# An antibody Fv at the surface of PurH

The starting design is an antibody Fv that sits across a patch of helices and loops on the bacterial bifunctional purine biosynthesis protein PurH.

Target: MEALIYAWKAVSVLKSNAIAIAKKDSVLGLGCGQTSRIDAVQLALWKAKKFGHDLTDSVCASDGFFPFRDCIDTLAKNGISAIIQPGGSKNDAECISACNELNIAMVFTGFRHFKH

Starting design: VH: EVQLQESGPSLVKPSQTLSLTCSVTGDSVSDGEWSWIRKFPGNKLEYMGYINYDGDTNYHPSLKSRISITRDTSKNQHYLQLSSVTTEDTATYYCANGPLYYWGEGTLVTVSA VL: DIVLTQSPATLSVTPGDSVSLSCRASQSVDFNLHWYQQKSHESPRLLIKYEDRRESGIPSRFSGSGSGTDFTLSINSVETEDFGMYFCQQHFIGSYTFGGGTKLEIK

Folding the sequences together gives this model.
């Protein structure tokens, strides 16, 4: 839980679409300024790996809702174990189902940190 | 279940604008990203571009000067326009969701005089 | 753009044979490589997502492997309904491309 709150705070100051990958007290990767949510996820993961970080049991924060489960599929492939996002997509149920399938904890905040 | 269906003219003359509609059911056009893909004779697939839930677009560089993807969220539809077509634009056109998990049935558009 | 090169272009086999289809990327796509099947007069069907994850409803004789730039789709004991076109597809940070396809046909 502490890592999720940390990641959530980090993503709140980034240009949308924005993703933060973090552990308890360190940011491992950031993706921001992307037209696509999945591109921001991929960019954050790419940067974290570029610096040699171990992403096992790290967490992801998103400043906007996930429009499809592809973001969750990608995060799971990288060992992400928890997600915090606003929710509010028609596809929230699909994202919840994907998290259950992939054993990822997910928290909905109910509001969006949108910056252009 | 998400379903997509392309519609529009099957024959377009050179130099005209190709216009297609994608009707979406089982999801909201305003909540996702929506893609267009085409398949040329000879089985070559080309990703054309997408429109996101904020209405922003991203287009294949080779098409950037001729392509427009738009949407009407009240009709739950998104649209492809390709201007100044030539016979080389003859293809089967598909709409799909952002991840390309769900595809429409495709519509053949022939560009011919 | 990231170029995906599929080989062979055509693969002729007898039902019951096991086959491997190759897809090579011009630069690393990590595991962001997906496989589609397209039969005559049908839309592409997703088989494998993210290199090795079989989509729901896809028979276990289909499997994916590889990473980075080199990927393989394997079909153990080809069945008659498996004949058709196979495409690899990648999406990596704003880039979307397809391979040229492999036609799987009866020998």
């Amino acid at each position: 839980m502490e890592a999720l709150i940390y990641a959530w705070k980090a993503v709140s100051v980034l240009k949308s679409n924005a993703i933060a990958i973090a552990k308890k007290d360190s940011v491992l990767g950031l993706g921001c300024g992307q037209t696509s949510r999945i591109d921001a996820v991929q960019l954050a993961l790419w940067k974290a790996k570029k610096f040699g970080h171990d992403l096992t049991d790290s967490v992801c924060a998103s400043d906007g809702f996930f429009p499809f489960r592809d973001c969750i599929d990608t995060l799971a492939k990288n060992g992400i174990s928890a997600i915090i996002q606003p929710g509010g997509s028609k596809n929230d149920a699909e994202c919840i189902s994907a998290c259950n399938e992939l054993n990822i904890a997910m928290v909905f905040t109910g509001f969006r940190h949108f910056k252009h | 279940e998400v379903q997509l269906q392309e519609s529009g003219p099957s024959l377009v003359k050179p130099s005209q604008t190709l216009s297609l509609t994608c009707s979406v059911t089982g999801d909201s056009v305003s909540d996702g990203e929506w893609s267009w893909i085409r398949k040329f004779p000879g089985n070559k697939l080309e990703y054309m571009g997408y429109i996101n839930y904020d209405g922003d677009t991203n287009y294949h560089p080779s098409l950037k000067s001729r392509i427009s993807i738009t949407r009407d969220t009240s009709k739950n539809q998104h649209y492809l326009q390709l201007s100044s077509v030539t016979t080389e634009d003859t293809a089967t056109y598909y709409c799909a969701n952002g991840p390309l998990y769900y595809w429409g049935e495709g519509t053949l558009v022939t560009v011919s005089a | 753009d990231i170029v995906l090169t599929q080989s062979p272009a055509t693969l002729s086999v007898t039902p019951g044979d096991s086959v491997s289809l190759s897809c090579r990327a011009s630069q690393s796509v990590d595991f962001n490589l997906h496989w589609y099947q397209q039969k005559s007069h049908e839309s592409p069907r997703l088989l494998i997502k993210y290199e090795d994850r079989r989509e729901s409803g896809i028979p276990s004789r289909f499997s994916g492997s590889g990473s980075g730039t080199d990927f393989t789709l394997s079909i153990n004991s080809v069945e008659t309904e498996d004949f058709g076109m196979y495409f690899c597809q990648q999406h990596f940070i704003g880039s979307y491309t397809f391979g040229g396809g492999t036609k799987l046909e009866i020998k």

Numbering is sequential along each chain rather than by an antibody scheme. Binder residues are marked heavy or light, and all others belong to the target.

The heavy chain covers the target loops around T35, F68 and N91. The light chain lies on the helices, with CDR-L3 running from I38 to W46 and CDR-L2 facing D73, T74 and K77. All structures and binding changes here are computational predictions, not observations.

## CDR-H2 and the edge near R37

Owing to heavy Y53D, the modelled complex strengthens. The tyrosine hydrogen-bonds to target R37 and rests against F65 and P67, whereas the aspartate makes no lasting contact. Elsewhere, heavy W34 settles against F68 and heavy Y50 trades packing on S36 for a hydrogen bond to T35, while heavy D31 and heavy E33 lose hydrogen bonds. Removing the ring may let the heavy chain seat better. This candidate becomes the working design.

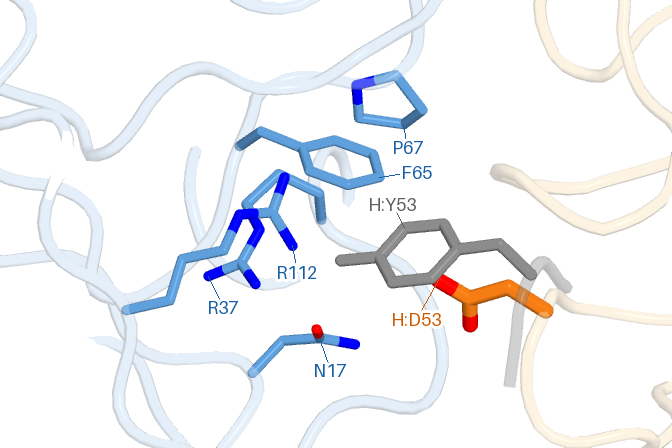
Heavy Y53D, with the old side chain gray, the new one orange, and target N17, R37, F65, P67 and R112 blue. Here and below, any dashes link polar atoms that lie close in one sampled model; the text follows the consensus of the predictions, so the two can differ.

## CDR-L1 and CDR-H1

For light N32L, the prediction is much weaker binding than the working design's. The asparagine grazes target Q42 and T74, and the leucine only Q42. Light E51 loses its salt bridge to K77, while light R53 gains one to D73. These shifts hardly explain so large a loss, though a nonpolar side chain may fit poorly between polar neighbours.

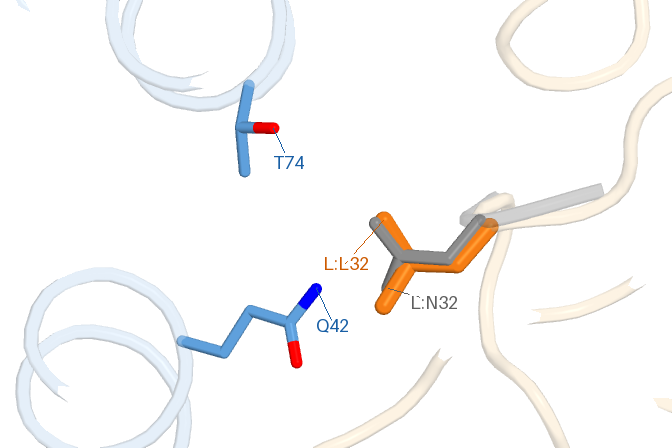
Light N32L beside target Q42 and T74.

After heavy G32V, the computed affinity is lower. The glycine lightly touches target P67 and F68, and the valine P67 and N91. Despite gains elsewhere, heavy W34 leaves F68, heavy D31 leaves F65, and heavy D27 loses its hydrogen bond to N91. The branched side chain probably displaces CDR-H1. Neither edit is kept.

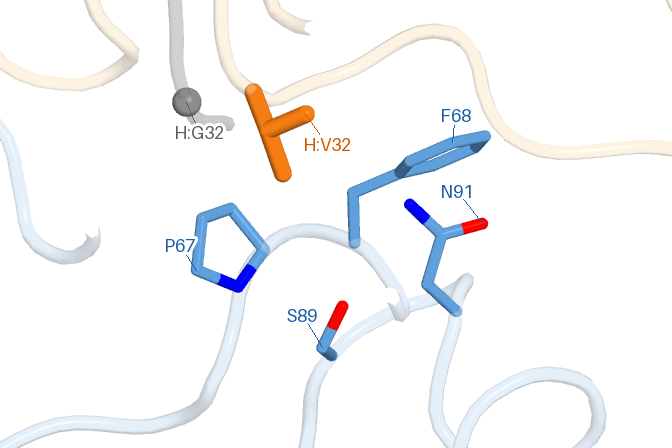
Heavy G32V with target P67, F68, S89 and N91.

## CDR-H3 against F68

Relative to the working design, heavy P99N is expected to bind worse. Both residues pack against target F68 and D70, but heavy Y101 loses contact with D70. Proline restricts the backbone and may hold the loop in a shape that asparagine cannot maintain, so the proline stays.

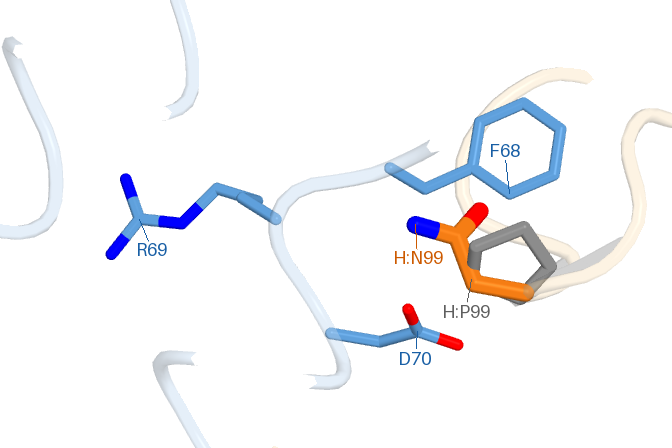
Heavy P99N near target F68, R69 and D70.

With heavy G98N, binding drops in the model. The glycine brushes target F68, while the asparagine finds no steady partner. F68 exchanges heavy W34 and heavy N97 for heavy Y101 and heavy Y102, suggesting that the loop must rearrange to accommodate a side chain. The edit is discarded.

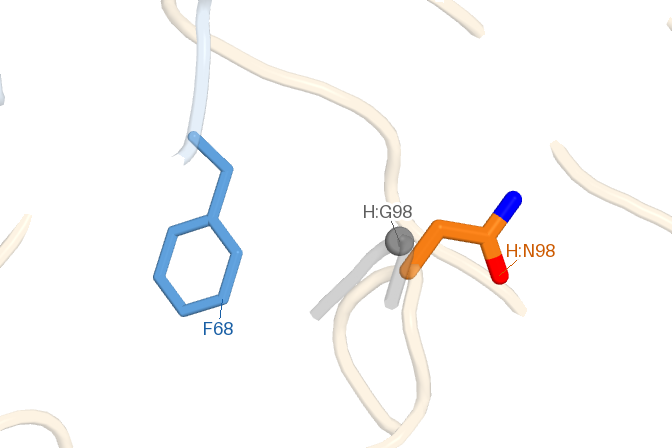
Heavy G98N beside target F68.

## The light chain on the helices

The predicted consequence of light I93F is little or no difference. Either side chain lies against target Q42, L43 and W46, and the backbone hydrogen bond to Q42 persists. This CDR-L3 site appears to accept aliphatic and aromatic bulk alike. The working design retains isoleucine.

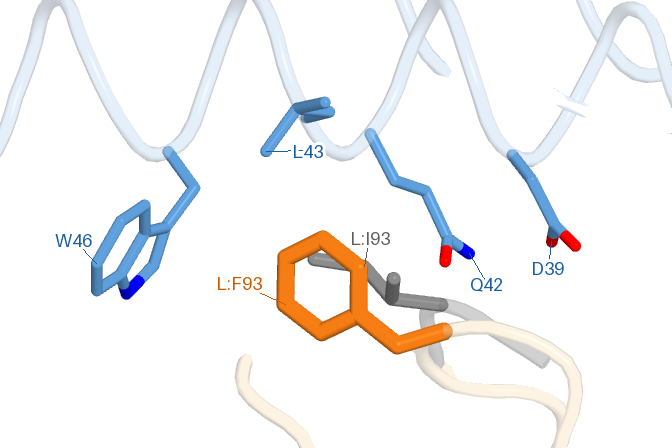
Light I93F with target D39, Q42, L43 and W46.

With light R53M in CDR-L2, the computed complex weakens sharply. In the working design, the arginine only skims target D73, A76, K77 and L102. The methionine candidate cannot be placed reliably on the target, so its contacts offer no explanation. A positive charge near D73 may matter, but that is conjecture. Arginine stays.

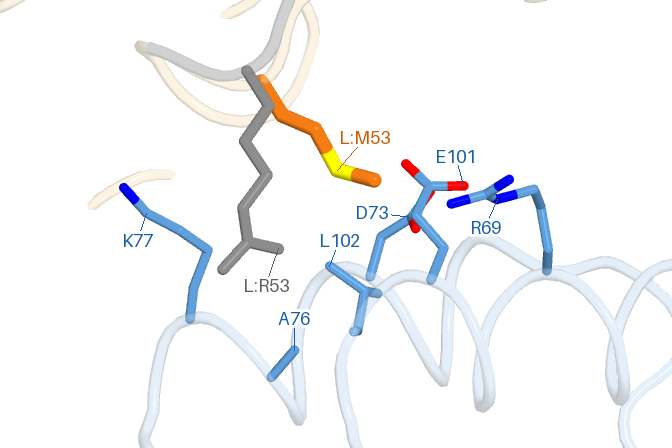
Light R53M, overlaid on the earlier design's pose, with target R69, D73, A76, K77, E101 and L102.

For light E51R, the model calls binding essentially unchanged. A salt bridge to target K77 gives way to a close pair of positive charges, which would ordinarily be unfavourable. Perhaps solvent screens the pair, or neighbouring light D52 is partner enough for K77. The edit is not carried forward.

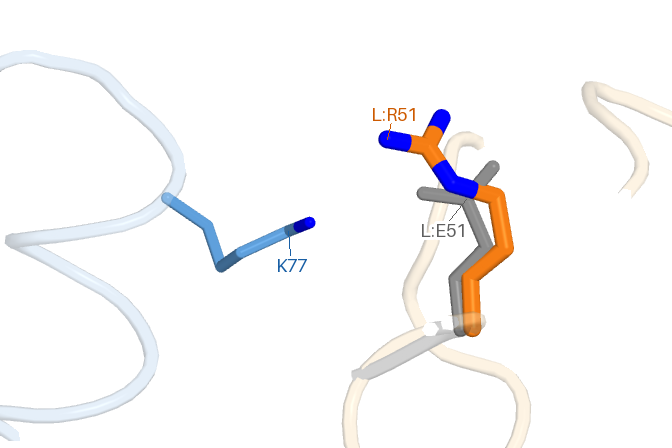
Light E51R beside target K77.

After light G94P, the predicted affinity is far lower. The glycine backbone in CDR-L3 hydrogen-bonds to target D39, which the proline merely grazes. Proline has no amide hydrogen to donate and also constrains the turn, and either feature could explain the loss. New heavy-chain contacts at T35, S36 and R37 do not compensate, and glycine remains.

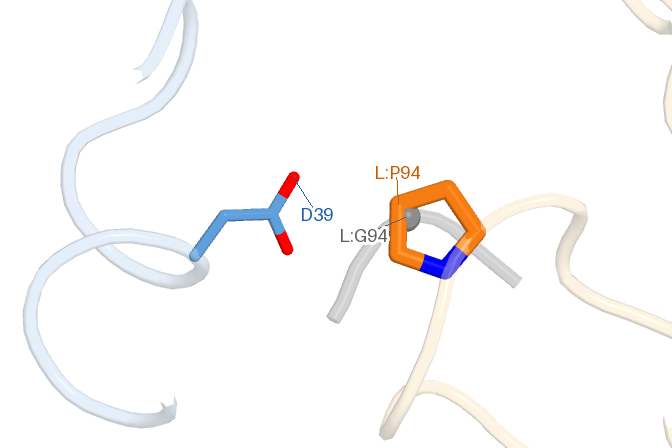
Light G94P beside target D39.

Compared with the working design, light H91I is predicted to bind worse. The histidine packs against target I38 and hydrogen-bonds to D39, while its backbone bonds to Q42. Isoleucine keeps only a slight touch on Q42. Light N32 gains a bond to Q42, but light I93 and light G94 lose their backbone bonds, suggesting that CDR-L3 as a whole slips. The edit is dropped.

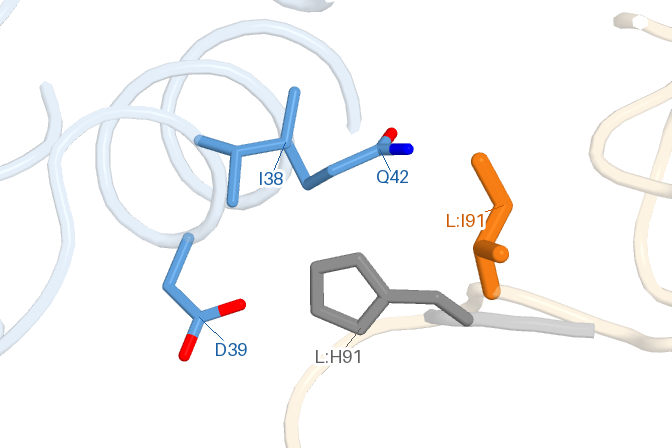
Light H91I with target I38, D39 and Q42.

## Between I38 and F68

Heavy G98Y brings a large computed loss in binding. Where glycine only brushes target F68, tyrosine packs against I38 and F68 and hydrogen-bonds to D70. Other contacts form too, but CDR-H1 gives up contacts with F65, F68 and N91. The ring seems to win its own contacts at the expense of the surrounding fit, and it is not kept.

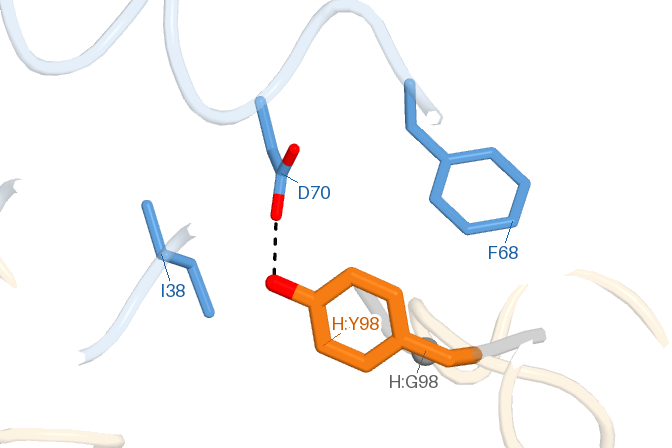
Heavy G98Y among target I38, F68 and D70.

Owing to heavy G98Q, the modelled complex weakens greatly. The glutamine trades glycine's faint contact with target F68 for equally faint ones with S36 and I38, and heavy E33 gains a hydrogen bond to S36. These contacts do not account for the loss. Since asparagine, tyrosine and glutamine all fare worse, the position probably needs glycine's small size or backbone freedom.

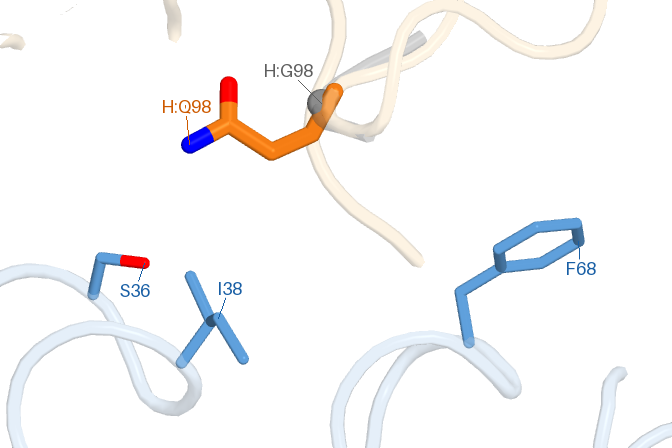
Heavy G98Q with target S36, I38 and F68.

For heavy N97G, the prediction is weaker binding. The asparagine lies against target F68, which glycine scarcely reaches. New hydrogen bonds from heavy E33 to the R37 backbone and from heavy Y102 to E94 apparently cannot replace that packing, and a second consecutive glycine may loosen the loop. Asparagine stays.

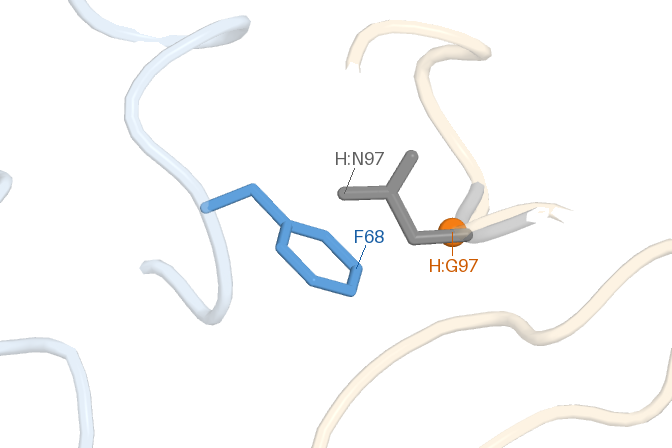
Heavy N97G beside target F68.

After light H91Y, the expected affinity is lower. Tyrosine preserves the histidine's contacts with target I38, D39 and Q42 and adds packing on Q42, so the contacts leave the loss unexplained. Together with the isoleucine candidate, this suggests a site matched to histidine's size and polarity. The working design still carries only heavy Y53D.

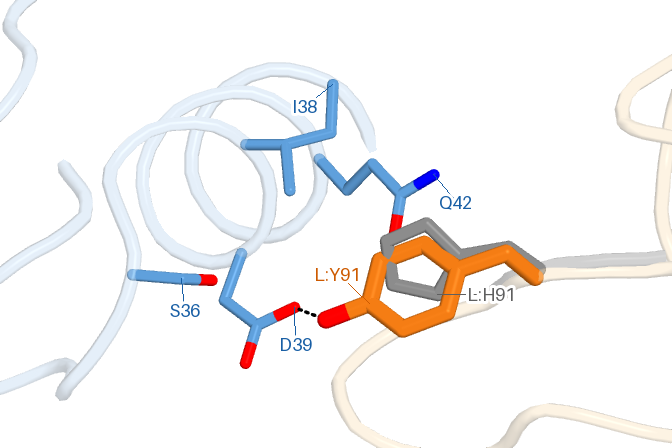
Light H91Y with target S36, I38, D39 and Q42.

## CDR-L2 along D70 to K77

Relative to the working design, light Y50M is predicted to bind better. Methionine gives up the tyrosine's hydrogen bond to the target D70 backbone, but keeps the packing on D73, T74 and K77 and the backbone bond to K77. Light N32 gains a hydrogen bond to Q42, and light F31 leaves N78. A flexible side chain may follow the helix more comfortably than a rigid ring. The edit is kept.

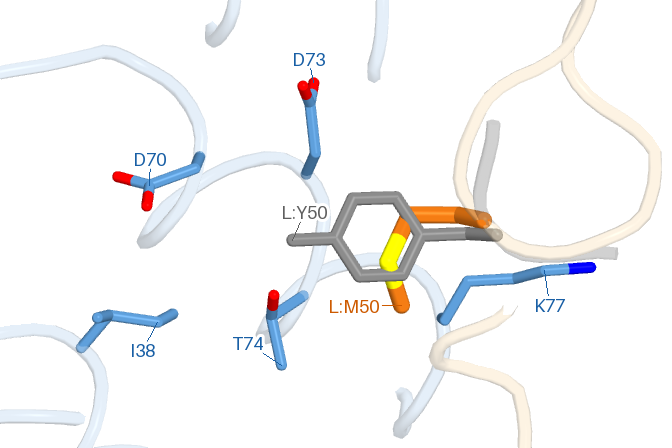
Light Y50M with target I38, D70, D73, T74 and K77.

## The interface as a whole

The best design is heavy Y53D + light Y50M. It is predicted to bind far better than the starting design, and its interface is modelled with confidence.

Final design: VH: EVQLQESGPSLVKPSQTLSLTCSVTGDSVSDGEWSWIRKFPGNKLEYMGYINDDGDTNYHPSLKSRISITRDTSKNQHYLQLSSVTTEDTATYYCANGPLYYWGEGTLVTVSA VL: DIVLTQSPATLSVTPGDSVSLSCRASQSVDFNLHWYQQKSHESPRLLIKMEDRRESGIPSRFSGSGSGTDFTLSINSVETEDFGMYFCQQHFIGSYTFGGGTKLEIK

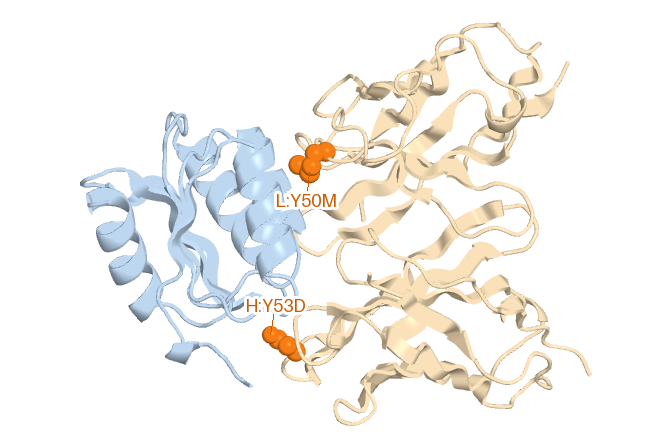
The whole complex, with the target pale blue, the binder pale orange, and heavy Y53D + light Y50M as orange spheres.

Around target F68, the predictions favour close packing by heavy W34, heavy N97 and heavy P99, with glycine at heavy 32 and heavy 98. Along target I38 to W46, they favour histidine at light 91, a hydrophobic side chain at light 93, glycine's available backbone amide at light 94, and polar asparagine at light 32. Against target D73 to K77, they favour flexible methionine at light 50 and arginine at light 53, while tolerating either charge at light 51.

The predictions disfavour added bulk at the two heavy-chain glycines, proline at light 94, and nonpolar replacements at light 32, 53 and 91. Nor do they reward contacts for their own sake: at both heavy 53 and light 50, modelled binding improves when a tyrosine and its hydrogen bond give way to a smaller side chain.